Design notes on an antibody Fv against pyridoxamine 5'-phosphate oxidase

The target is pyridoxamine 5'-phosphate oxidase from an unclassified Brooklawnia, possibly one domain of it.

Target sequence: MTIPVDVDQLAKVLGRFGPGYLLTLKPPQADGPAVKVHCVDPVFDDGRLLVPCEHRSAIDNAGQDPRVTIVWPPLVHHGHSLIVDGSAAVHRDRLVVDIVGAILHRPDAHSDGPDWVFGD

Starting binder, heavy then light chain: VH: EVKLLESGGGLVQPGGSQKLSCAASGFSFDGFRMSWVRQAPGKGLEWIGEIKADTGETNYTPSLKDKFIISRDNAKNTLYLQMSKVRSEDTALYYCARGYNGAMAYWGQGTTLTVSS VL: DIVMTQAAFSNPVTLGTSASISCRSSKSVLSDYGEIELYWYLQKPGQSPQLLIYQASNRFSGVPDRFSSSGSGTDFTLRISRVEAEDVGVYYCAQNLDGLTTFGGGTKLEIK

The two are predicted to dock like this:
């Protein structure tokens, strides 16, 4: 089950989640899994996500390949996850993420959880 | 759908004060920078200033900065422009605008301030 | 302040042909993080301004692909292919470097 999220509403949607998890792409020659994951606290600002990130590997990965995904798990049992795909640019101690798309998602098996109602 | 509605214009006397409002709906108001722009009759667009979403920081056109105060009330989804000591050159149509990636992406219809001579 | 300069009028164009509108900034509008902070707006007669192009090359949602923007440094051009009657109005360029916006004087597009 997938609900698209308009950028015009994303700030309010984010207010209903805890920390997010930033996924960046490793260089093609790297050993192990292709993706690096870091816990982050993104801030919505004027149509973009600002992602403070102290981790050198995330900054280096985003500099090499700007495609990123951020996932926020639900705060309630069988609620929706928020998934944002974006393009990152490195700026000092943060990533500036241009939003490509945003969705709320849960599998059908979690449909016993609360329905998503967009805010007032 | 994003909606912006300015109000508070009308006829004012020179030397007076005025406060304009911009009522916003259809988006998460507290996530976007908001701006004021004016247009004198028959003239081009003149940027007054902005107020940022995350910090509440304001920026103004330098020549106007002692004259205008921009504020926002996120609980009421309302942007304000406080003007002091108005003069005839302040006669203009005043627009509010919602930001998007550094642009002013959505604009209201404007409210007209007319300063009597 | 960064001064944005535009001619007040474009050469009149025939419907269905291309038009170009020039804009020049007094300084570079390239930000610290590599974005060109140049913007194009259209104000149709009797209407509020509308955003066409943000950050030099990105069309805003709903803007037809016959609008495009090019340029670098301090010289920028908005190009309108297949001009339609609804494209009549005043075109403003603007910069937004370091949170201070300045508009150009506007260029009026004329048909015929």
């Amino acid at each position: 089950m997938t609900i698209p999220v308009d950028v015009d509403q994303l700030a309010k949607v984010l207010g209903r989640f805890g920390p997010g998890y930033l996924l960046t792409l490793k260089p093609p020659q790297a050993d192990g899994p292709a993706v690096k994951v870091h816990c982050v606290d993104p801030v919505f600002d004027d149509g973009r996500l600002l992602v403070p990130c102290e981790h050198r590997s995330a900054i280096d990965n985003a500099g090499q390949d700007p495609r990123v995904t951020i996932v926020w798990p639900p705060l309630v049992h069988h609620g929706h996850s928020l998934i944002v795909d974006g393009s990152a640019a490195v700026h000092r101690d943060r990533l500036v993420v241009d939003i490509v798309g945003a969705i709320l998602h849960r599998p059908d098996a979690h449909s016993d959880g609360p329905d998503w109602v967009f805010g007032d | 759908e994003v909606k912006l509605l300015e109000s508070g214009g009308g006829l004012v006397q020179p030397g007076g004060s005025q406060k304009l409002s911009c009522a916003a709906s259809g988006f998460s108001f507290d996530g976007f920078r908001m701006s004021w722009v004016r247009q004198a009759p028959g003239k081009g667009l003149e940027w007054i200033g902005e107020i940022k979403a995350d910090t509440g920081e304001t920026n103004y056109t330098p020549s106007l900065k002692d004259k205008f105060i921009i504020s926002r009330d996120n609980a009421k989804n309302t942007l304000y422009l406080q003007m002091s000591k108005v003069r005839s050159e302040d006669t203009a149509l005043y627009y509010c605008a919602r930001g998007y990636n550094g642009a002013m992406a959505y604009w209201g219809q404007g409210t007209t301030l007319t300063v009597s001579s | 302040d960064i001064v944005m300069t535009q001619a007040a009028f474009s050469n009149p164009v025939t419907l269905g042909t291309s038009a170009s509108i020039s804009c020049r900034s007094s300084k570079s509008v390239l930000s610290d993080y590599g974005e060109i902070e140049l913007y194009w707006y259209l104000q149709k007669p009797g209407q509020s301004p509308q955003l066409l192009i943000y950050q030099a090359s990105n069309r805003f949602s709903g803007v037809p692909d016959r609008f495009s923007s090019s340029g670098s440094g301090t010289d920028f051009t908005l190009r309108i292919s297949r001009v339609e009657a609804e494209d009549v109005g005043v075109y403003y360029c603007a910069q937004n470097l370091d949170g201070l916006t300045t508009f150009g004087g506007g260029t009026k597009l004329e048909i015929k």

All structures and binding effects described here are computed predictions; none was measured in the laboratory. Binder residues carry the prefix H: or L: and are numbered sequentially along each chain; residues without a prefix belong to the target.

The first design combined H:F27A + H:S28L in CDR-H1. H:Phe27 packed on Asp8, while H:Ser28 shared a backbone-to-backbone hydrogen bond with Asp8, packed on Ala11 and used its side chain to bond the backbone of Lys12. The pair is predicted to be strongly damaging, so the parent sequence stayed unchanged. The variant's placement was too uncertain to read its contacts. Losing the aromatic surface against Asp8 may have contributed, but the two changes cannot be separated.

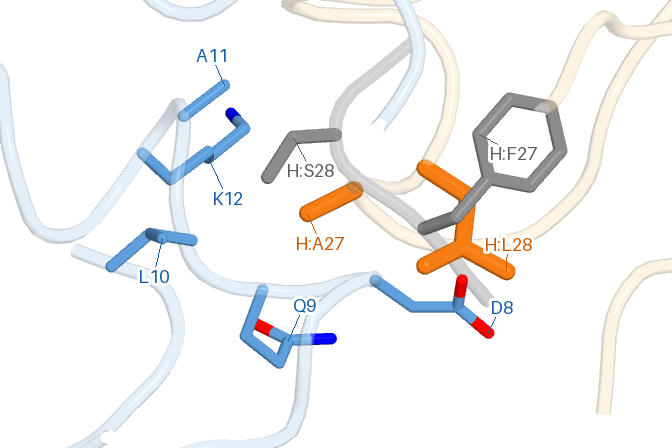
Close-up of H:S28L and H:F27A near Asp8, Gln9, Leu10, Ala11 and Lys12, with old side chains gray, new ones orange and target residues blue. Only one of the repeated predictions is pictured each time, with dashes for its possible hydrogen bonds; a bond that most other predictions lack is treated as absent in the text.

In CDR-H3, the next design carried H:Y100F + H:G102S. H:Tyr100 packed on Gly47, and the backbone of H:Gly102 hydrogen-bonded to Asp46. This combination is predicted to be advantageous and became the parent sequence. H:Phe100 kept the Gly47 packing and added a backbone hydrogen bond to Asp46; H:Ser102 kept its own. The added bond may help, though the gain belongs to the pair.

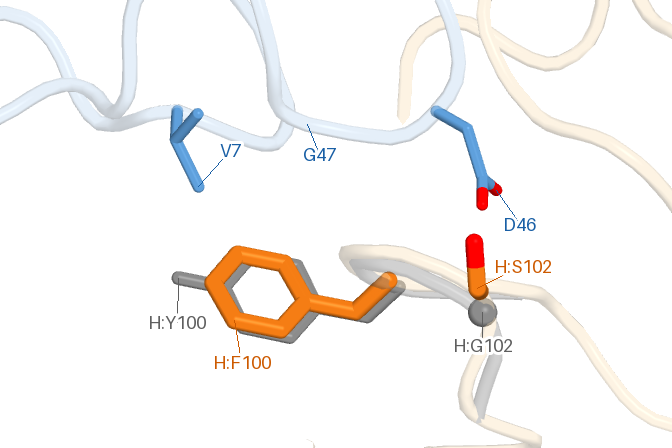
Close-up of H:Y100F and H:G102S beside Val7, Asp46 and Gly47.

H:A53N + H:F100Y followed, the second change restoring the original tyrosine. H:Ala53, in CDR-H2, made only slight contact with Asp45; H:Phe100 packed on Gly47 and bonded Asp46 through its backbone. The design is predicted to be tolerated, with no clear difference, and was not carried forward. H:Asn53 gained a hydrogen bond to Asp45, whereas H:Tyr100 kept the packing but lost the backbone bond. These opposing shifts may roughly cancel.

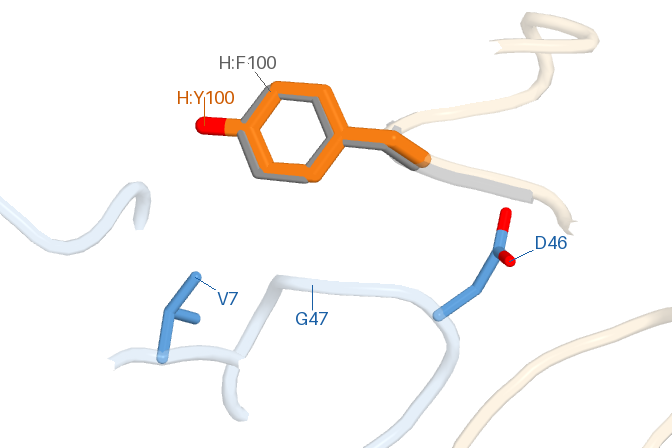
Close-up of H:F100Y beside Val7, Asp46 and Gly47.

Two CDR-H1 positions changed in H:G26H + H:R33W. The backbone of H:Gly26 bonded Gln9. H:Arg33 packed on Asp46, formed a salt bridge with it and added a backbone hydrogen bond. A strongly damaging effect is predicted, and the parent sequence was retained. The model could not settle on a reliable arrangement. Tryptophan is neutral and cannot replace arginine's charge pairing with Asp46, a plausible part of the loss.

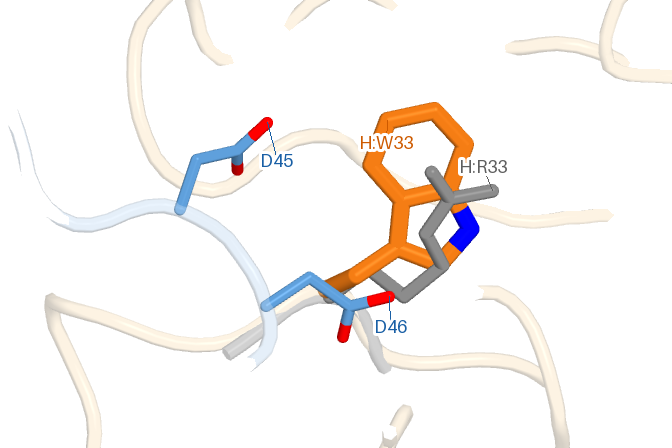
H:R33W laid onto the earlier design's pose, with Asp45 and Asp46 shown.

The next design joined H:N101R in CDR-H3 to L:E35L in CDR-L1. H:Asn101 shared a backbone-to-backbone hydrogen bond with Asp46 and packed on Arg48; L:Glu35 only grazed His91. This pair is predicted to be damaging and was set aside. H:Arg101 actually gained contacts, including a salt bridge with Asp98 and a side-chain bond to the backbone of Ile99, while L:Leu35 had only marginal contact with Arg48. The contacts do not explain the decline.

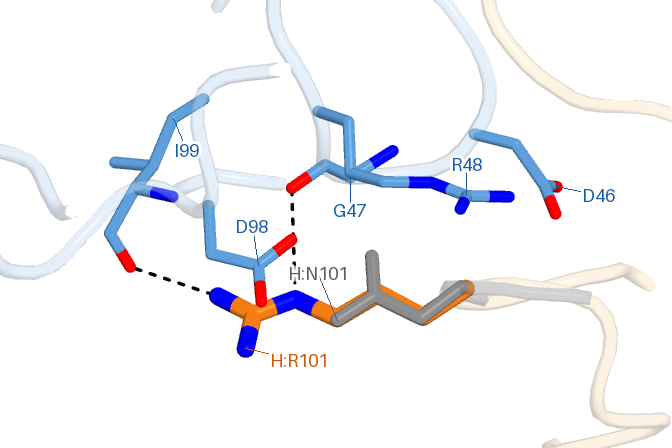
Close-up of H:N101R near Asp46, Gly47, Arg48, Asp98 and Ile99.

H:N101Q + L:Y33R altered the same heavy-chain position and a different CDR-L1 residue. H:Asn101 had the contacts just described; L:Tyr33 packed on His91 and Arg92 and hydrogen-bonded to Arg92. The design is predicted to be advantageous, and both changes entered the parent sequence. H:Gln101 kept its neighbor's contacts and added a backbone hydrogen bond to Asp46. L:Arg33 still packed on His91 but sat near like-charged Arg48. Glutamine's neutral, polar side chain may suit this spot, but the pair's benefit cannot be divided.

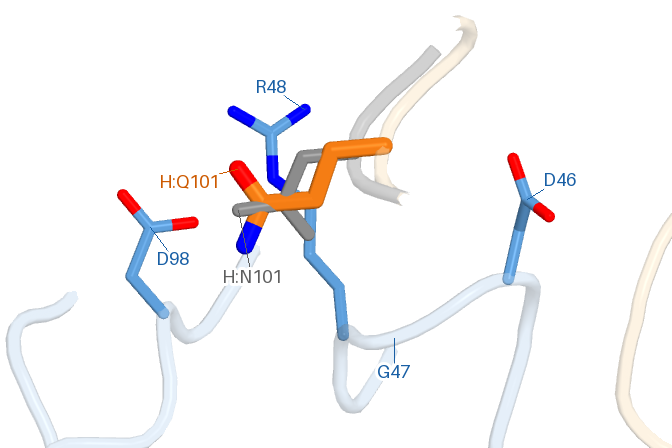
Close-up of H:N101Q near Asp46, Gly47, Arg48 and Asp98.

For H:S102H + L:E35P, the old H:Ser102 bonded Asp46 through its backbone. L:Glu35 now formed a salt bridge with Arg48, although it also lay near like-charged Asp98. The outcome is predicted to be strongly damaging, leaving the parent sequence in place. No dependable set of new contacts emerged. Proline cannot supply the negative charge that paired with Arg48, which may account for some of the loss.

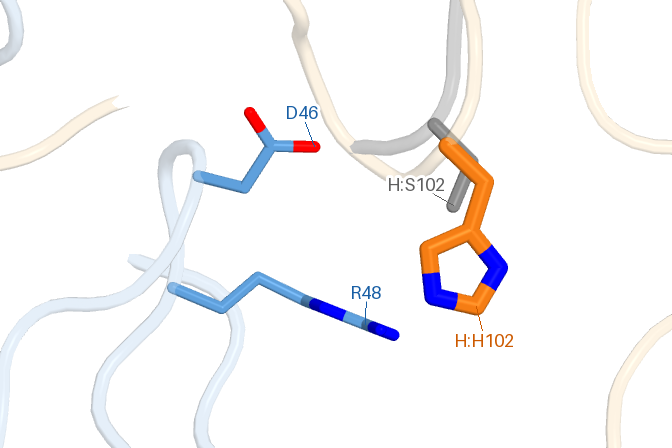
Close-up of H:S102H with Asp46 and Arg48.

H:G99S + H:Q101V changed two CDR-H3 residues. H:Gly99 lay at the edge of contact with Asp46, while H:Gln101 made two kinds of backbone hydrogen bond to Asp46 and packed on Arg48. Together they are predicted to be strongly damaging; the parent sequence did not change. The variant's binding arrangement was unresolved. Valine's nonpolar side chain may be a poor match beside charged Arg48, though H:G99S could also be responsible.

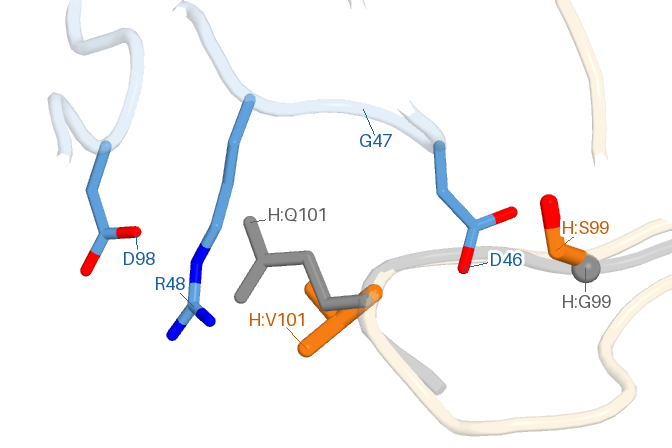
H:Q101V and H:G99S laid onto the earlier design's pose, with Asp46, Gly47, Arg48 and Asp98 shown.

H:Gly99 was changed again in H:G99D + L:D32R. It still had only a glancing contact with Asp46; L:Asp32 hydrogen-bonded to His91 and formed a salt bridge with Arg92. The prediction is again strongly damaging, and neither change was kept. The modelled contacts could not be trusted. Reversing the charge at L:32 would put arginine opposite Arg92, and a new aspartate at H:99 would approach Asp46; either repulsion could contribute.

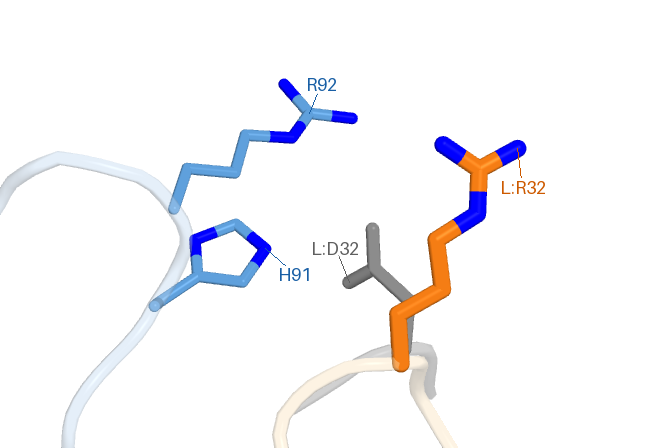
L:D32R laid onto the earlier design's pose, facing His91 and Arg92.

The following design was H:F32E + H:F100P. H:Phe32 packed on Asp8, Phe44 and Asp46, and H:Phe100 packed on Gly47 while its backbone bonded Asp46. This combination is predicted to be strongly damaging, so the parent sequence remained. The new contacts were indeterminate. Glutamate would bring negative charge toward Asp8 and Asp46 in place of an aromatic ring, a likely but unisolated problem.

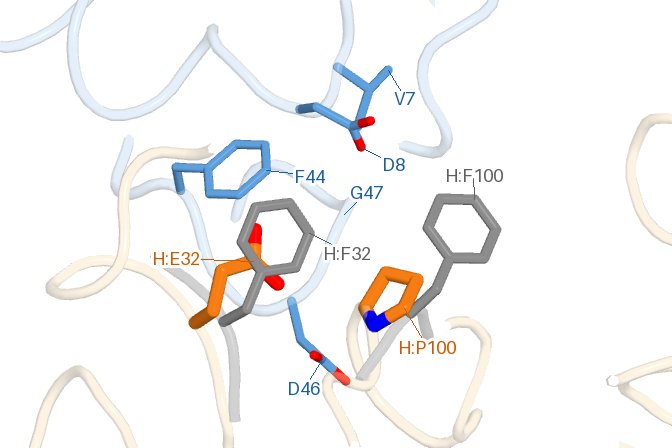
H:F32E and H:F100P laid onto the earlier design's pose, with Val7, Asp8, Phe44, Asp46 and Gly47 shown.

H:S28N + H:R33Y returned to CDR-H1. H:Ser28 now packed on Gln9, Ala11 and Lys12, kept its backbone pairing with Asp8 and used its side chain to reach the backbones of Asp8, Gln9 and Lys12. H:Arg33 retained its salt bridge, packing and backbone bond with Asp46. The pair is predicted to be strongly damaging and was not adopted. Its interface could not be placed reliably. Tyrosine lacks arginine's positive charge, which may weaken the match to Asp46.

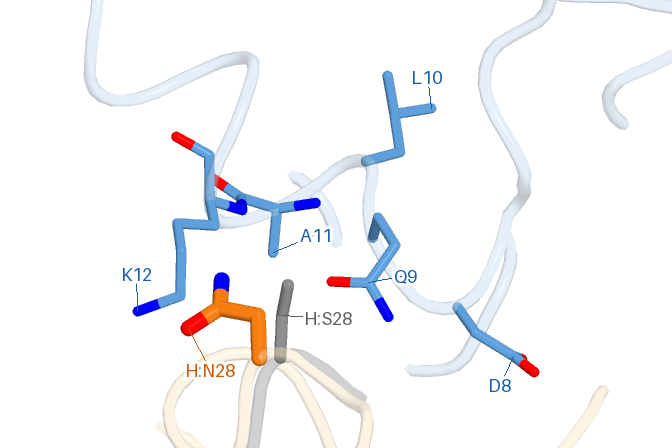
H:S28N laid onto the earlier design's pose, with Asp8, Gln9, Leu10, Ala11 and Lys12 shown.

H:G26E + H:F100P paired a different CDR-H1 change with the proline seen before. H:Gly26 bonded Gln9 through its backbone; H:Phe100 retained its Gly47 packing and backbone bond to Asp46. Once more the effect is predicted to be strongly damaging, with the parent sequence unchanged. No interpretable new interface was obtained. Proline lacks an aromatic ring to pack on Gly47, a possible factor, but neither change was tested alone.

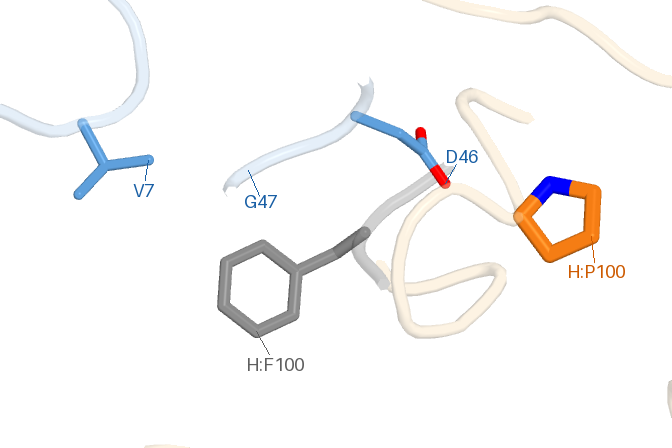
H:F100P laid onto the earlier design's pose, with Val7, Asp46 and Gly47 shown.

H:S28A + H:D54L came next. H:Ser28 had the backbone pairing, packing and side-chain bonds already described, while H:Asp54 in CDR-H2 sat near like-charged Asp45. The design is predicted to be advantageous and became the parent sequence. H:Ala28 gave up the side-chain bonds but kept the Asp8 backbone pairing and the packing on Gln9, Ala11 and Lys12. H:Leu54 packed on Val43 and Asp45. Relief of charge repulsion at Asp45 may explain part of the gain.

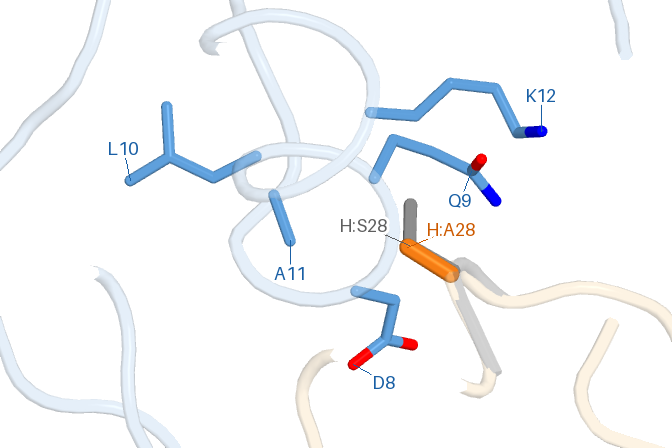
Close-up of H:S28A beside Asp8, Gln9, Leu10, Ala11 and Lys12.

H:A28D + L:R33E placed acids at two positions. H:Ala28 had the contacts just listed; L:Arg33 packed on His91 near Arg48. The design is predicted to be strongly damaging and was rejected. H:Asp28 kept the Asp8 backbone pairing and gained a side-chain bond to the backbone of Lys12, while L:Glu33 still packed on His91. Elsewhere, H:Phe100 lost its Asp46 bond, and L:Asp32 and L:Glu35 lost salt bridges with Arg92 and Arg48. Negative charge near Asp8 may be unfavorable.

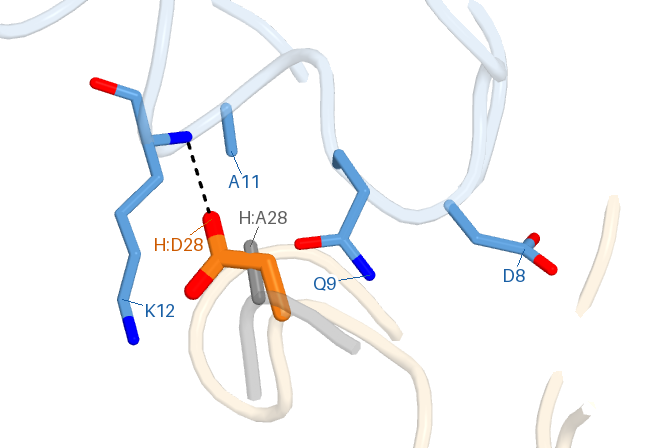
Close-up of H:A28D beside Asp8, Gln9, Ala11 and Lys12.

H:F32Y + L:E35S altered H:Phe32, which packed on Asp8, Phe44 and Asp46, and L:Glu35, which paired with Arg48 but lay near Asp98. The result is predicted to be strongly damaging, and the parent sequence stood. H:Tyr32 gained a hydrogen bond to Asp8 but packed only on Phe44; L:Ser35 had no lasting target contact. Contacts from H:Gly26, H:Phe27 and H:Ala28 to the Gln9 and Asp8 region also disappeared. Serine's lack of charge may matter at Arg48.

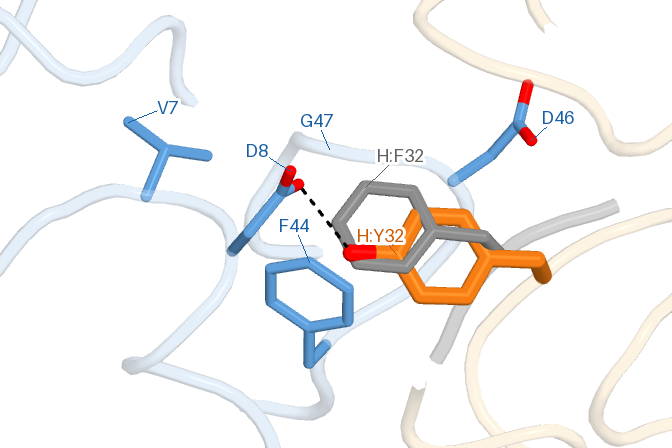
Close-up of H:F32Y near Val7, Asp8, Phe44, Asp46 and Gly47.

H:A28F + H:R33Q changed the small residue packed on Gln9, Ala11 and Lys12 and the arginine paired with Asp46. This pair is predicted to be strongly damaging and was not carried forward. The binder shifted: H:Phe28 packed on Pro66, H:Gln33 made no lasting contact, and backbone bonds from H:Gly26 to Gln9 and H:Phe100 to Asp46 vanished. Phenylalanine's bulk may not fit the original site, while glutamine lacks arginine's charge.

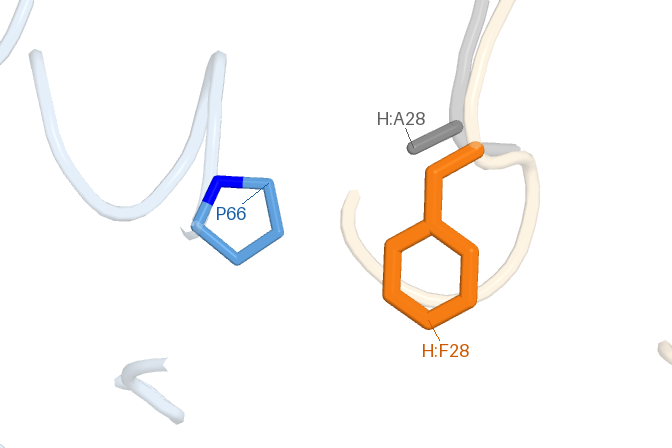
H:A28F, with the old binder laid onto the new pose and Pro66 shown.

That was the last design. The best overall is the parent sequence carrying H:S28A, H:D54L, H:Y100F, H:N101Q, H:G102S and L:Y33R, predicted to be far better than the start.

Final binder, heavy then light chain: VH: EVKLLESGGGLVQPGGSQKLSCAASGFAFDGFRMSWVRQAPGKGLEWIGEIKALTGETNYTPSLKDKFIISRDNAKNTLYLQMSKVRSEDTALYYCARGFQSAMAYWGQGTTLTVSS VL: DIVMTQAAFSNPVTLGTSASISCRSSKSVLSDRGEIELYWYLQKPGQSPQLLIYQASNRFSGVPDRFSSSGSGTDFTLRISRVEAEDVGVYYCAQNLDGLTTFGGGTKLEIK

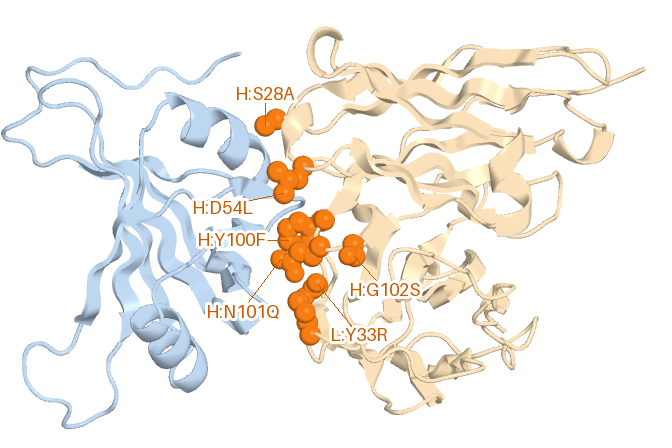
The whole final complex, with the target pale blue, the binder pale orange and side chains that differ from the start shown as orange spheres.

For this target, the predictions favor a heavy-chain interface centered on Asp8 and Asp46. Keep H:Arg33 for its positive charge against Asp46: tryptophan, tyrosine and glutamine all appeared in failed pairs. Keep H:Phe32 aromatic and without the tyrosine hydroxyl, although its partners leave some doubt. At H:28, favor small alanine or serine; leucine, asparagine, aspartate and phenylalanine all accompanied losses. Glycine is the safer choice at H:26 and H:99, again without isolated tests.

At H:100, an aromatic residue is favored, with phenylalanine and tyrosine hard to separate; avoid proline. Neutral, polar glutamine suits H:101 better on present evidence than arginine or valine, and H:102 favors serine over histidine. Leucine at H:54 avoids placing an acid beside Asp45. On the light chain, retain acids at L:32 and L:35 to face Arg92 and Arg48. L:Arg33 belongs to the best design despite its proximity to Arg48, so its own contribution remains uncertain.